User: The target is a regulatory protein from Eubacteriales.

Target sequence: MYMKLIDVGFGNSVSADRIVAIVTTDSLPIRRMIQDAKDTGRAIDVTCGKKTLAVLITDSDHLILSADDVESIKSKLTDN

Starting antibody Fv, numbered sequentially along each chain: VH: QVQLQQWGAGLLKPSETLSLTCAVYGGSVSDSDWSWIRQPPGKGLEWIGEIELGEMKKYNPSLKSRVTMSVDTSKNQFSLKVSSVTAADTAVYFCARVVYEYNYFDVWGKGTTVTVSS VL: QSVLTQPPSASGTPGQRVSISCSGSSSNLRRADVWWYQQLPGTAPKLLIFKNNKRPSGVPDRFSGSKSGTSASLAISGLRSEDEADYYCAAYKENWGPPVFGTGTKVTVL

Here is the predicted structure of the unmutated complex.
């Protein structure tokens, strides 16, 4: 069984099947969720020192922090 | 079109608390990220902290024990307090808007000169 | 504590090109972007360059930036007397960490 991988920046990939949501960082609830995930070891920061523009929420309750914007990541999910 | 006006007491004695206020015009304090930055005389810039979307606060670790930032949404203002000041806190203090996507400060207050006497 | 090191001064005559370096440890600059600010005497800083080499609207193209490894550079071509100011580089140590400012460079126009 193969999983589709999508690029989330800087050569990093995530399994498309494990993504529950893709959200921007423009709201307080999401900013709080990011901080909570960092504090509890559930944040996977793949921004390589750049600003987080998209948060991928996984079904394991991990957050993938990407420097690619939400629209760029969404387009990769809809392409096969 | 966002503009910032800042004010506060400019002359303090050691051990007093510095209190500065920055008013936001042409935008909402809750819709952006804001920062305080200071510049000692003849020296470079030092980041003090940041208020994200009018609520979440992050502080420079070297100042964190003495610094408090706050927001008054009804007045569209944010504020800085620095407790237990010494001569080392003498500086020009700026409030600024943070452009989140690019990590820079695009709108600045005019600065408030704070002097801590000996 | 990390710091970004700049030369304390630089000078040139009108029309010349002046370059200002900004260097730090590999953890400070290797994967981080660099900003540049101009501070005219008695004023707040103004953004000149963001994301290493990009100019915001209203900044003349005689201001340019570059970055290579752990070093960044601001260049001012066609130097003018109004360019006499202090210049600061800045970078972030991590995604959500405090910005680190350079030590500053005073540019004098002779």
């Amino acid at each position: 069984m193969y999983m589709k991988l999508i690029d989330v920046g800087f050569g990093n990939s995530v399994s498309a099947d494990r993504i529950v949501a893709i959200v921007t960082t423009d709201s307080l609830p999401i900013r709080r969720m990011i901080q909570d995930a960092k504090d509890t070891g559930r944040a996977i920061d793949v921004t390589c020192g750049k600003k987080t523009l998209a948060v991928l929420i996984t079904d394991s309750d991990h957050l993938i922090l990407s420097a690619d914007d939400v629209e760029s990541i969404k387009s990769k999910l809809t392409d096969n | 079109q966002v503009q910032l006006q800042q004010w506060g007491a400019g002359l303090l004695k050691p051990s007093e608390t510095l209190s500065l206020t920055c008013a936001v015009y042409g935008g909402s304090v809750s819709d952006s990220d804001w920062s305080w930055i200071r510049q000692p005389p003849g020296k470079g810039l030092e980041w003090i902290g940041e208020i994200e979307l009018g609520e979440m606060k992050k502080y420079n670790p070297s100042l964190k024990s003495r610094v408090t930032m706050s927001v008054d949404t009804s007045k569209n203002q944010f504020s800085l307090k620095v407790s237990s000041v010494t001569a080392a806190d003498t500086a020009v203090y700026f409030c600024a808007r943070v452009v989140y996507e690019y990590n820079y400060f695009d709108v600045w207050g005019k600065g408030t000169t704070v002097t801590v006497s000996s | 504590q990390s710091v970004l090191t700049q030369p304390p001064s630089a000078s040139g005559t009108p029309g010349q090109r002046v370059s200002i370096s900004c260097s730090g440890s590999s953890s400070n600059l290797r994967r981080a972007d660099v900003w540049w600010y101009q501070q005219l005497p008695g004023t707040a800083p103004k953004l000149l360059i963001f994301k290493n080499n990009k100019r915001p609207s209203g900044v003349p193209d005689r201001f340019s930036g570059s970055k290579s490894g752990t070093s960044a550079s601001l260049a001012i071509s066609g130097l003018r007397s109004e360019d006499e100011a202090d210049y600061y580089c800045a970078a972030y140590k991590e995604n959500w960490g405090p910005p680190v400012f350079g030590t500053g460079t005073k540019v004098t126009v002779l």

Model: All structures and binding changes here are computational predictions, not laboratory measurements.

User: What does heavy Tyr100Leu do as a first step?

Model: Computed binding goes down sharply. In CDR-H3, heavy Tyr100 lies against target Thr25, Arg31 and Lys51, and hydrogen-bonds to Thr25 and the backbone of Thr52. Leucine has neither the ring nor the hydroxyl, which may explain the loss, but the variant cannot be placed reliably on the target.

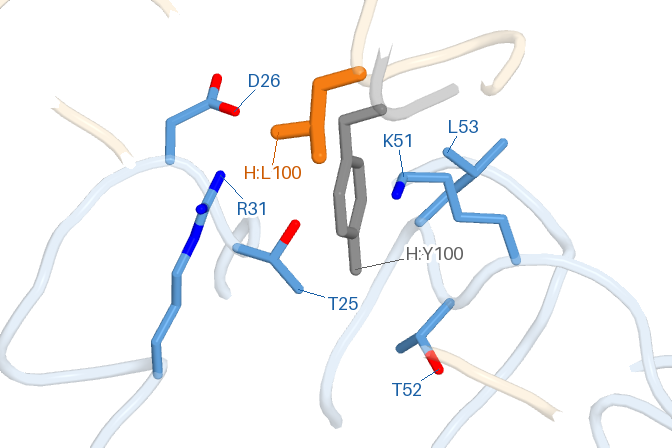
Heavy Tyr100Leu near target Thr25, Arg31, Lys51 and Thr52, with the old side chain gray, the new one orange and the target's residues blue. Only one of the repeated predictions is pictured each time, with dashes for its possible hydrogen bonds; the text counts only contacts that most of the models share.

User: What about heavy Leu53Ile + heavy Tyr100Phe?

Model: Again, computed binding goes far down, leaving no dependable bound structure. Phenylalanine keeps the ring but lacks the hydrogen-bonding hydroxyl. Isoleucine moves the branch point of a CDR-H2 side chain that rests against target Ser27, Leu28 and Arg31. Either mutation, or both, could be responsible.

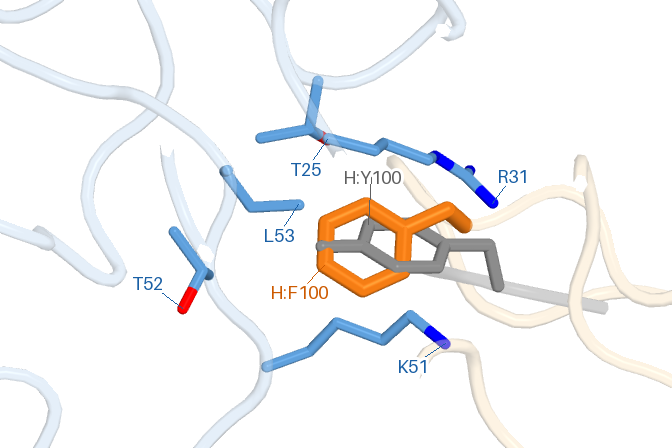
Heavy Tyr100Phe beside target Thr25, Arg31, Lys51 and Thr52.

User: And heavy Tyr100Trp?

Model: It sends computed binding steeply down. The placement is too uncertain to reveal new contacts. Tryptophan is bulkier than tyrosine and carries its hydrogen-bond donor elsewhere, so it may be unable to reproduce the fit between target Thr25 and Thr52.

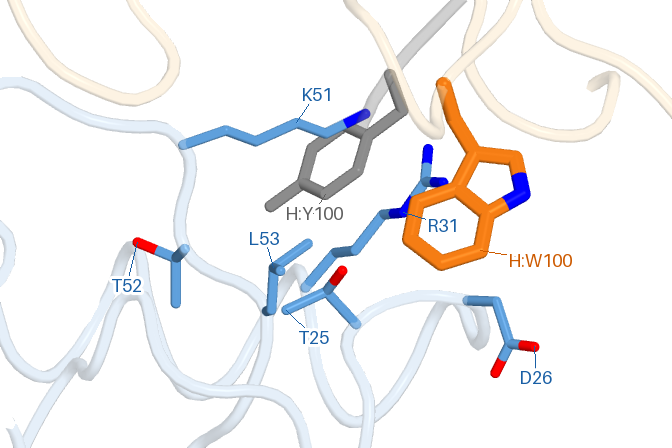
Heavy Tyr100Trp with target Thr25, Arg31, Lys51 and Thr52.

User: How does heavy Met56Ile fare?

Model: Computed binding goes up, and this variant becomes the parent sequence. Both side chains at this CDR-H2 position sit against Leu28, Arg31 and Arg32 on a target helix, so the contacts alone do not explain the gain. Possibly the stiffer isoleucine covers the same nonpolar surface while giving up less freedom of motion.

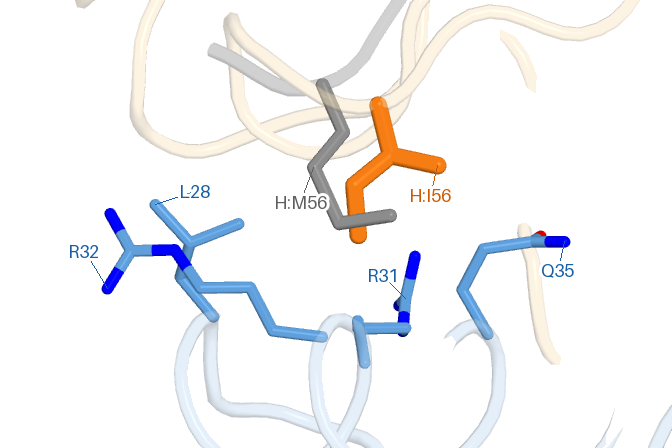
Heavy Met56Ile beside target Leu28, Arg31 and Arg32.

User: What happens with light Glu94Ser?

Model: Computed binding holds about level, so the parent sequence stays. The CDR-L3 glutamate has no lasting contact with the target, and serine only grazes target Cys48 and Gly49. Neither appears to contribute much.

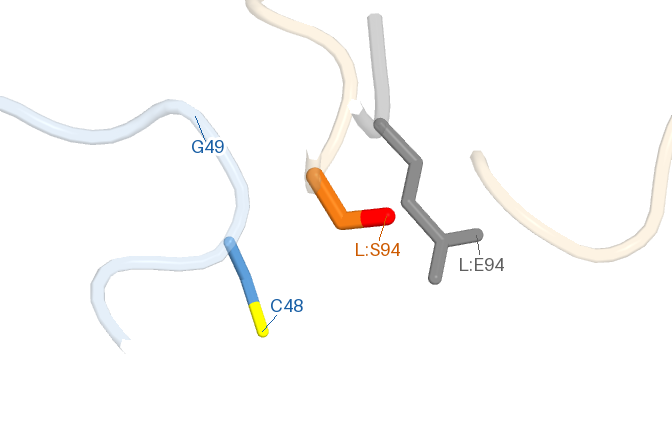
Light Glu94Ser near target Cys48 and Gly49, with the old binder laid onto the new pose.

User: What about heavy Glu101Arg + light Tyr92Phe?

Model: This step takes computed binding up, and both mutations join the parent sequence. Heavy Arg101 keeps the glutamate's contact with target Leu53 and adds a salt bridge to target Asp69. Next door, heavy Tyr100 trades its packing against target Thr25 for Leu53. Light residue 92 just brushes target Gly49 before and after. Pairing a positive charge with the aspartate is a plausible cause, although neither mutation is tested alone.

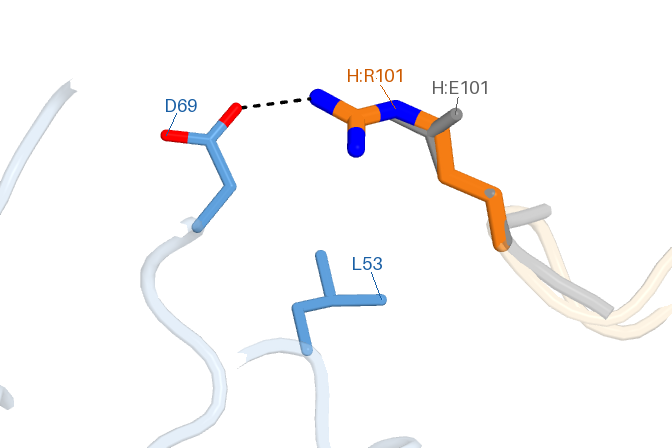
Heavy Glu101Arg with target Leu53 and Asp69.

User: What does heavy Asn103His do?

Model: Computed binding goes down by a wide margin. The CDR-H3 asparagine rests against target Lys51, whereas the histidine variant has no trustworthy placement. A larger, rigid ring may fit poorly beside that lysine.

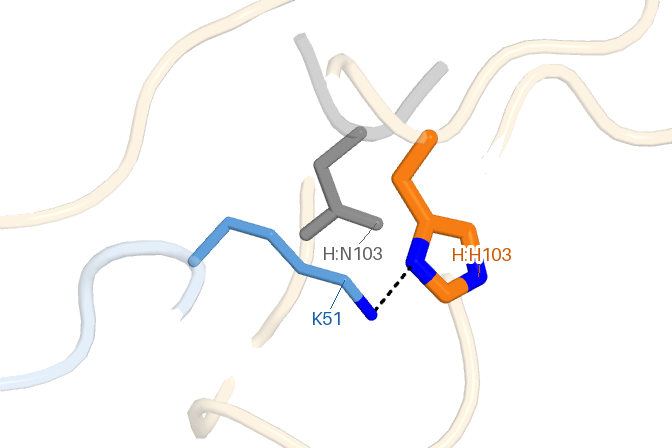
Heavy Asn103His beside target Lys51.

User: And heavy Tyr100Glu + heavy Arg101Glu?

Model: Together they bring computed binding far down. Heavy Glu100 forms a salt bridge with target Arg31, but sits near the like-charged target Asp26 and lacks the tyrosine's hydrogen bond to the target Thr52 backbone. Heavy Glu101 loses target Asp69 and Leu53, only skimming Lys51. The salt bridge from heavy Glu50 to target Lys51 also disappears. One new charge pair seems a poor trade for all this, though the two mutations' effects cannot be separated.

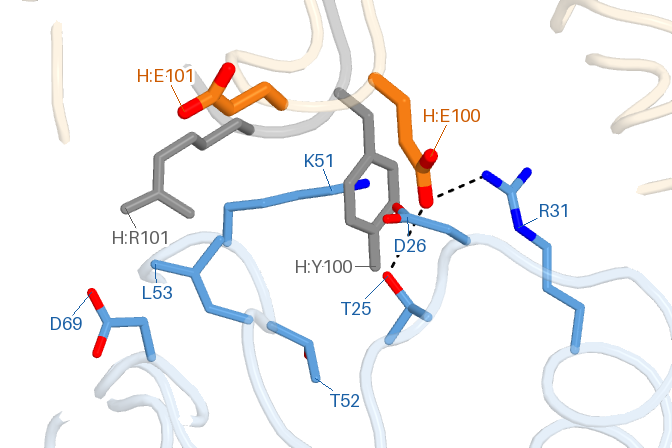
Heavy Tyr100Glu + heavy Arg101Glu among target Asp26, Arg31, Lys51 and Asp69.

User: How about heavy Tyr100His?

Model: Computed binding goes down heavily. Histidine hydrogen-bonds to target Thr25 and Arg31, but gives up the tyrosine's contacts with target Lys51, Thr52 and Leu53. Heavy Glu50 also loses target Lys51, and heavy Arg101 loses target Leu53. Taken with the other replacements, this suggests that tyrosine's particular shape and hydroxyl suit that stretch of the target.

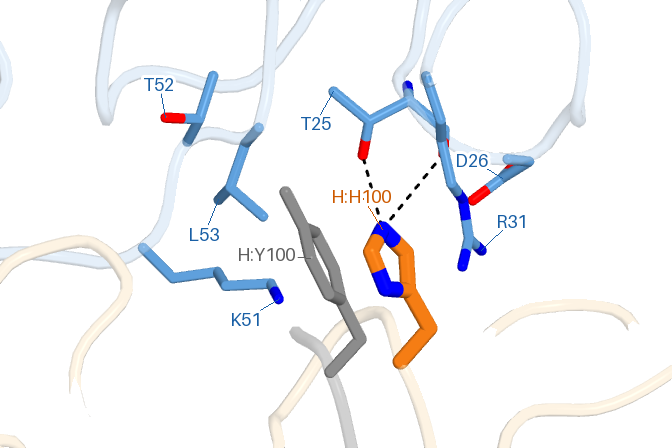
Heavy Tyr100His with target Thr25, Arg31, Lys51, Thr52 and Leu53.

User: What comes of heavy Asn103Gln + light Trp96Glu?

Model: Computed binding is essentially unchanged, and neither mutation is kept. In the parent sequence, heavy Asn103 meets target Lys51, while light Trp96 in CDR-L3 has only glancing contact with target Lys38, Gly49, Lys51 and Thr52. Neither replacement holds a steady contact, and the antibody sits differently on the target, so the tie says little about either position alone.

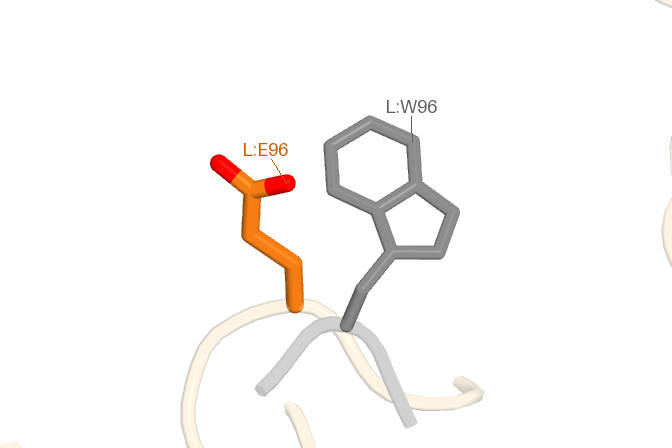
Light Trp96Glu, with the old binder laid onto the new pose and no target residue close enough to draw.

User: What about heavy Ile56Gln?

Model: Down goes computed binding, and by a lot. Isoleucine lies against target Leu28, Arg31 and Arg32, while glutamine merely grazes target Gln35 and Lys38 as the antibody shifts. Heavy Ser30 and Asp31 pick up contacts with the helix, but heavy Glu52 loses its salt bridge to target Arg31, and heavy Leu53 leaves target Ser27 and Leu28. A nonpolar side chain here probably helps seat CDR-H2.

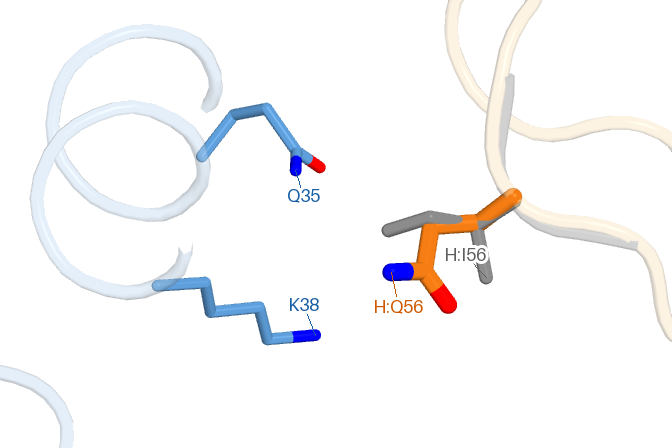
Heavy Ile56Gln near target Gln35 and Lys38, with the old binder laid onto the new pose.

User: How does light Trp96Asp fare?

Model: Computed binding goes up, and the mutation enters the parent sequence. A loosely engaged ring gives way to a short acid that forms a salt bridge with target Lys38. Neighbouring light Asn95 gains hydrogen bonds to target Lys38 and the Lys50 backbone, plus contact with Gly49. Both the charge pair and the better-seated neighbour may contribute. Glutamate makes no such bridge in the earlier step, perhaps because of its length or the accompanying heavy mutation.

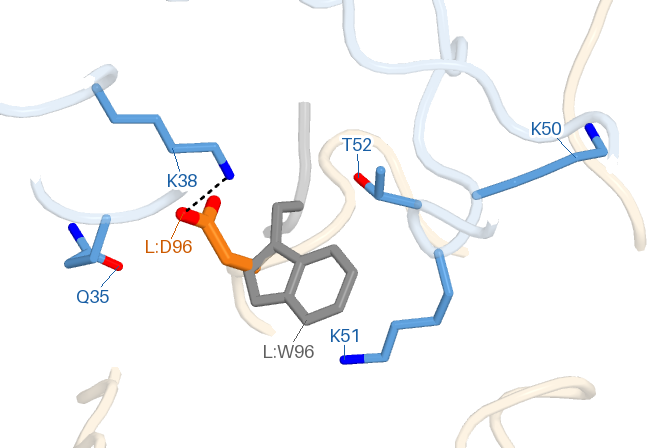
Light Trp96Asp with target Lys38, Lys50, Lys51 and Thr52.

User: And heavy Glu52Gly + heavy Tyr100Gln?

Model: The pair drives computed binding far down, with no reliable bound arrangement. Glycine removes the CDR-H2 acid that bridges target Arg31 and Lys51, and glutamine removes the ring lying against those same residues. Either loss could be enough.

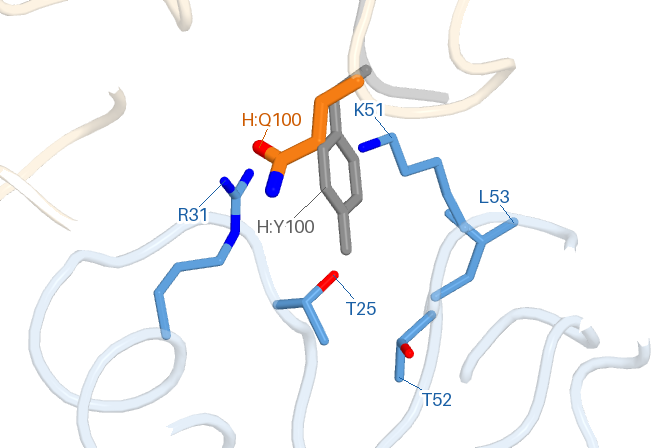
Heavy Tyr100Gln near target Arg31, Lys51 and Thr52, with the variant laid onto the earlier design's pose.

User: What does heavy Glu52Asp do?

Model: Computed binding goes down sharply. Aspartate keeps the charge but is one methylene shorter, and the salt bridges to target Arg31 and Lys51 dwindle to a faint contact with Arg31. Heavy Leu53 also loses target Ser27. This position appears to need reach as well as charge.

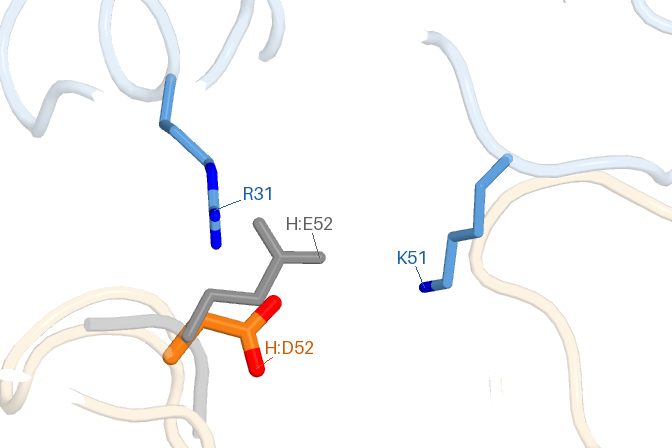
Heavy Glu52Asp with target Arg31 and Lys51.

User: What about light Arg31His?

Model: There is little change in computed binding, and the parent sequence keeps arginine. Both versions of this CDR-L1 residue hydrogen-bond to target Lys50 through their own backbone, which probably explains why the swap is tolerated.

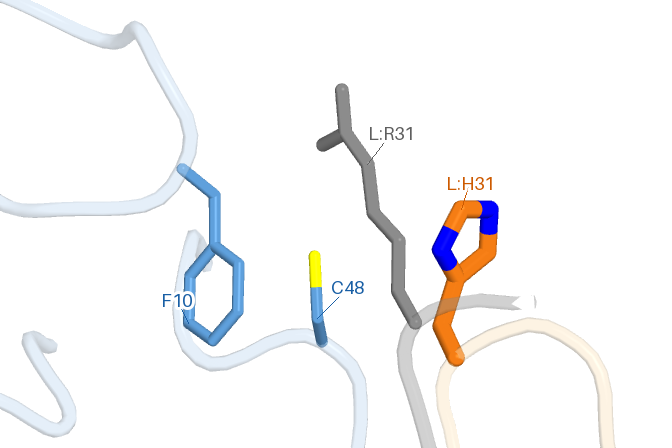
Light Arg31His near target Phe10 and Cys48.

User: And heavy Leu53Tyr?

Model: Computed binding goes down, so leucine stays. Tyrosine retains the contacts with target Ser27, Leu28 and Arg31, and also reaches target Asp26, hydrogen-bonding to its backbone. These contacts do not explain the decline, though accommodating a larger, more polar side chain may carry a cost.

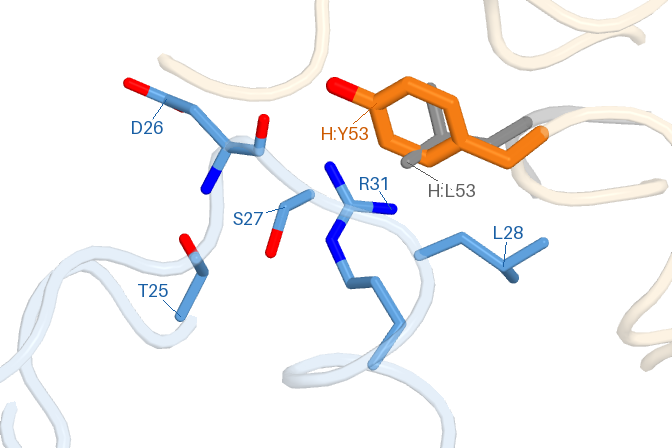
Heavy Leu53Tyr beside target Asp26, Ser27, Leu28 and Arg31.

User: Which design is best overall?

Model: The one carrying heavy Met56Ile + heavy Glu101Arg + light Tyr92Phe + light Trp96Asp. Its computed binding is far above that of the start, and its interface is predicted with confidence.

Its sequence: VH: QVQLQQWGAGLLKPSETLSLTCAVYGGSVSDSDWSWIRQPPGKGLEWIGEIELGEIKKYNPSLKSRVTMSVDTSKNQFSLKVSSVTAADTAVYFCARVVYRYNYFDVWGKGTTVTVSS VL: QSVLTQPPSASGTPGQRVSISCSGSSSNLRRADVWWYQQLPGTAPKLLIFKNNKRPSGVPDRFSGSKSGTSASLAISGLRSEDEADYYCAAFKENDGPPVFGTGTKVTVL

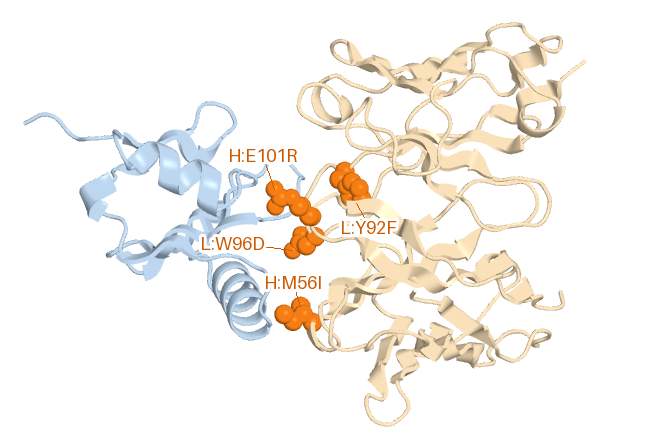
The whole final complex, with the target pale blue, the binder pale orange and the side chains that differ from the start as orange spheres.

User: What does this target want from a binder?

Model: The predictions favor acids placed to meet its basic residues. Heavy Asp33 and Glu52 pair with target Arg31, heavy Glu50 and Glu52 with target Lys51, and heavy Glu55 with target Arg32. Light Asp33 meets target Lys50, and light Asp96 meets target Lys38. Of these, only heavy 52 and light 96 are varied: the first appears to need glutamate's length, while the second does well with aspartate. Opposite target Asp69, the favored design instead carries a positive charge, heavy Arg101, though that evidence comes from paired mutations.

For shape, the predictions favor tyrosine at heavy 100, lying against target Arg31 and Lys51 and hydrogen-bonding to the Thr52 backbone. They also favor branched nonpolar residues by target Leu28, with leucine at heavy 53 and isoleucine at heavy 56. Small amides complete the modelled interface: heavy Asn103 rests against target Lys51, and light Asn95 hydrogen-bonds to target Lys38, Asp45, Thr47 and Thr52.

Light 31 and light 94 tolerate the swaps tried. The predictions argue against replacing heavy Tyr100, shortening heavy Glu52, or putting glutamine at heavy 56, tyrosine at heavy 53 or histidine at heavy 103.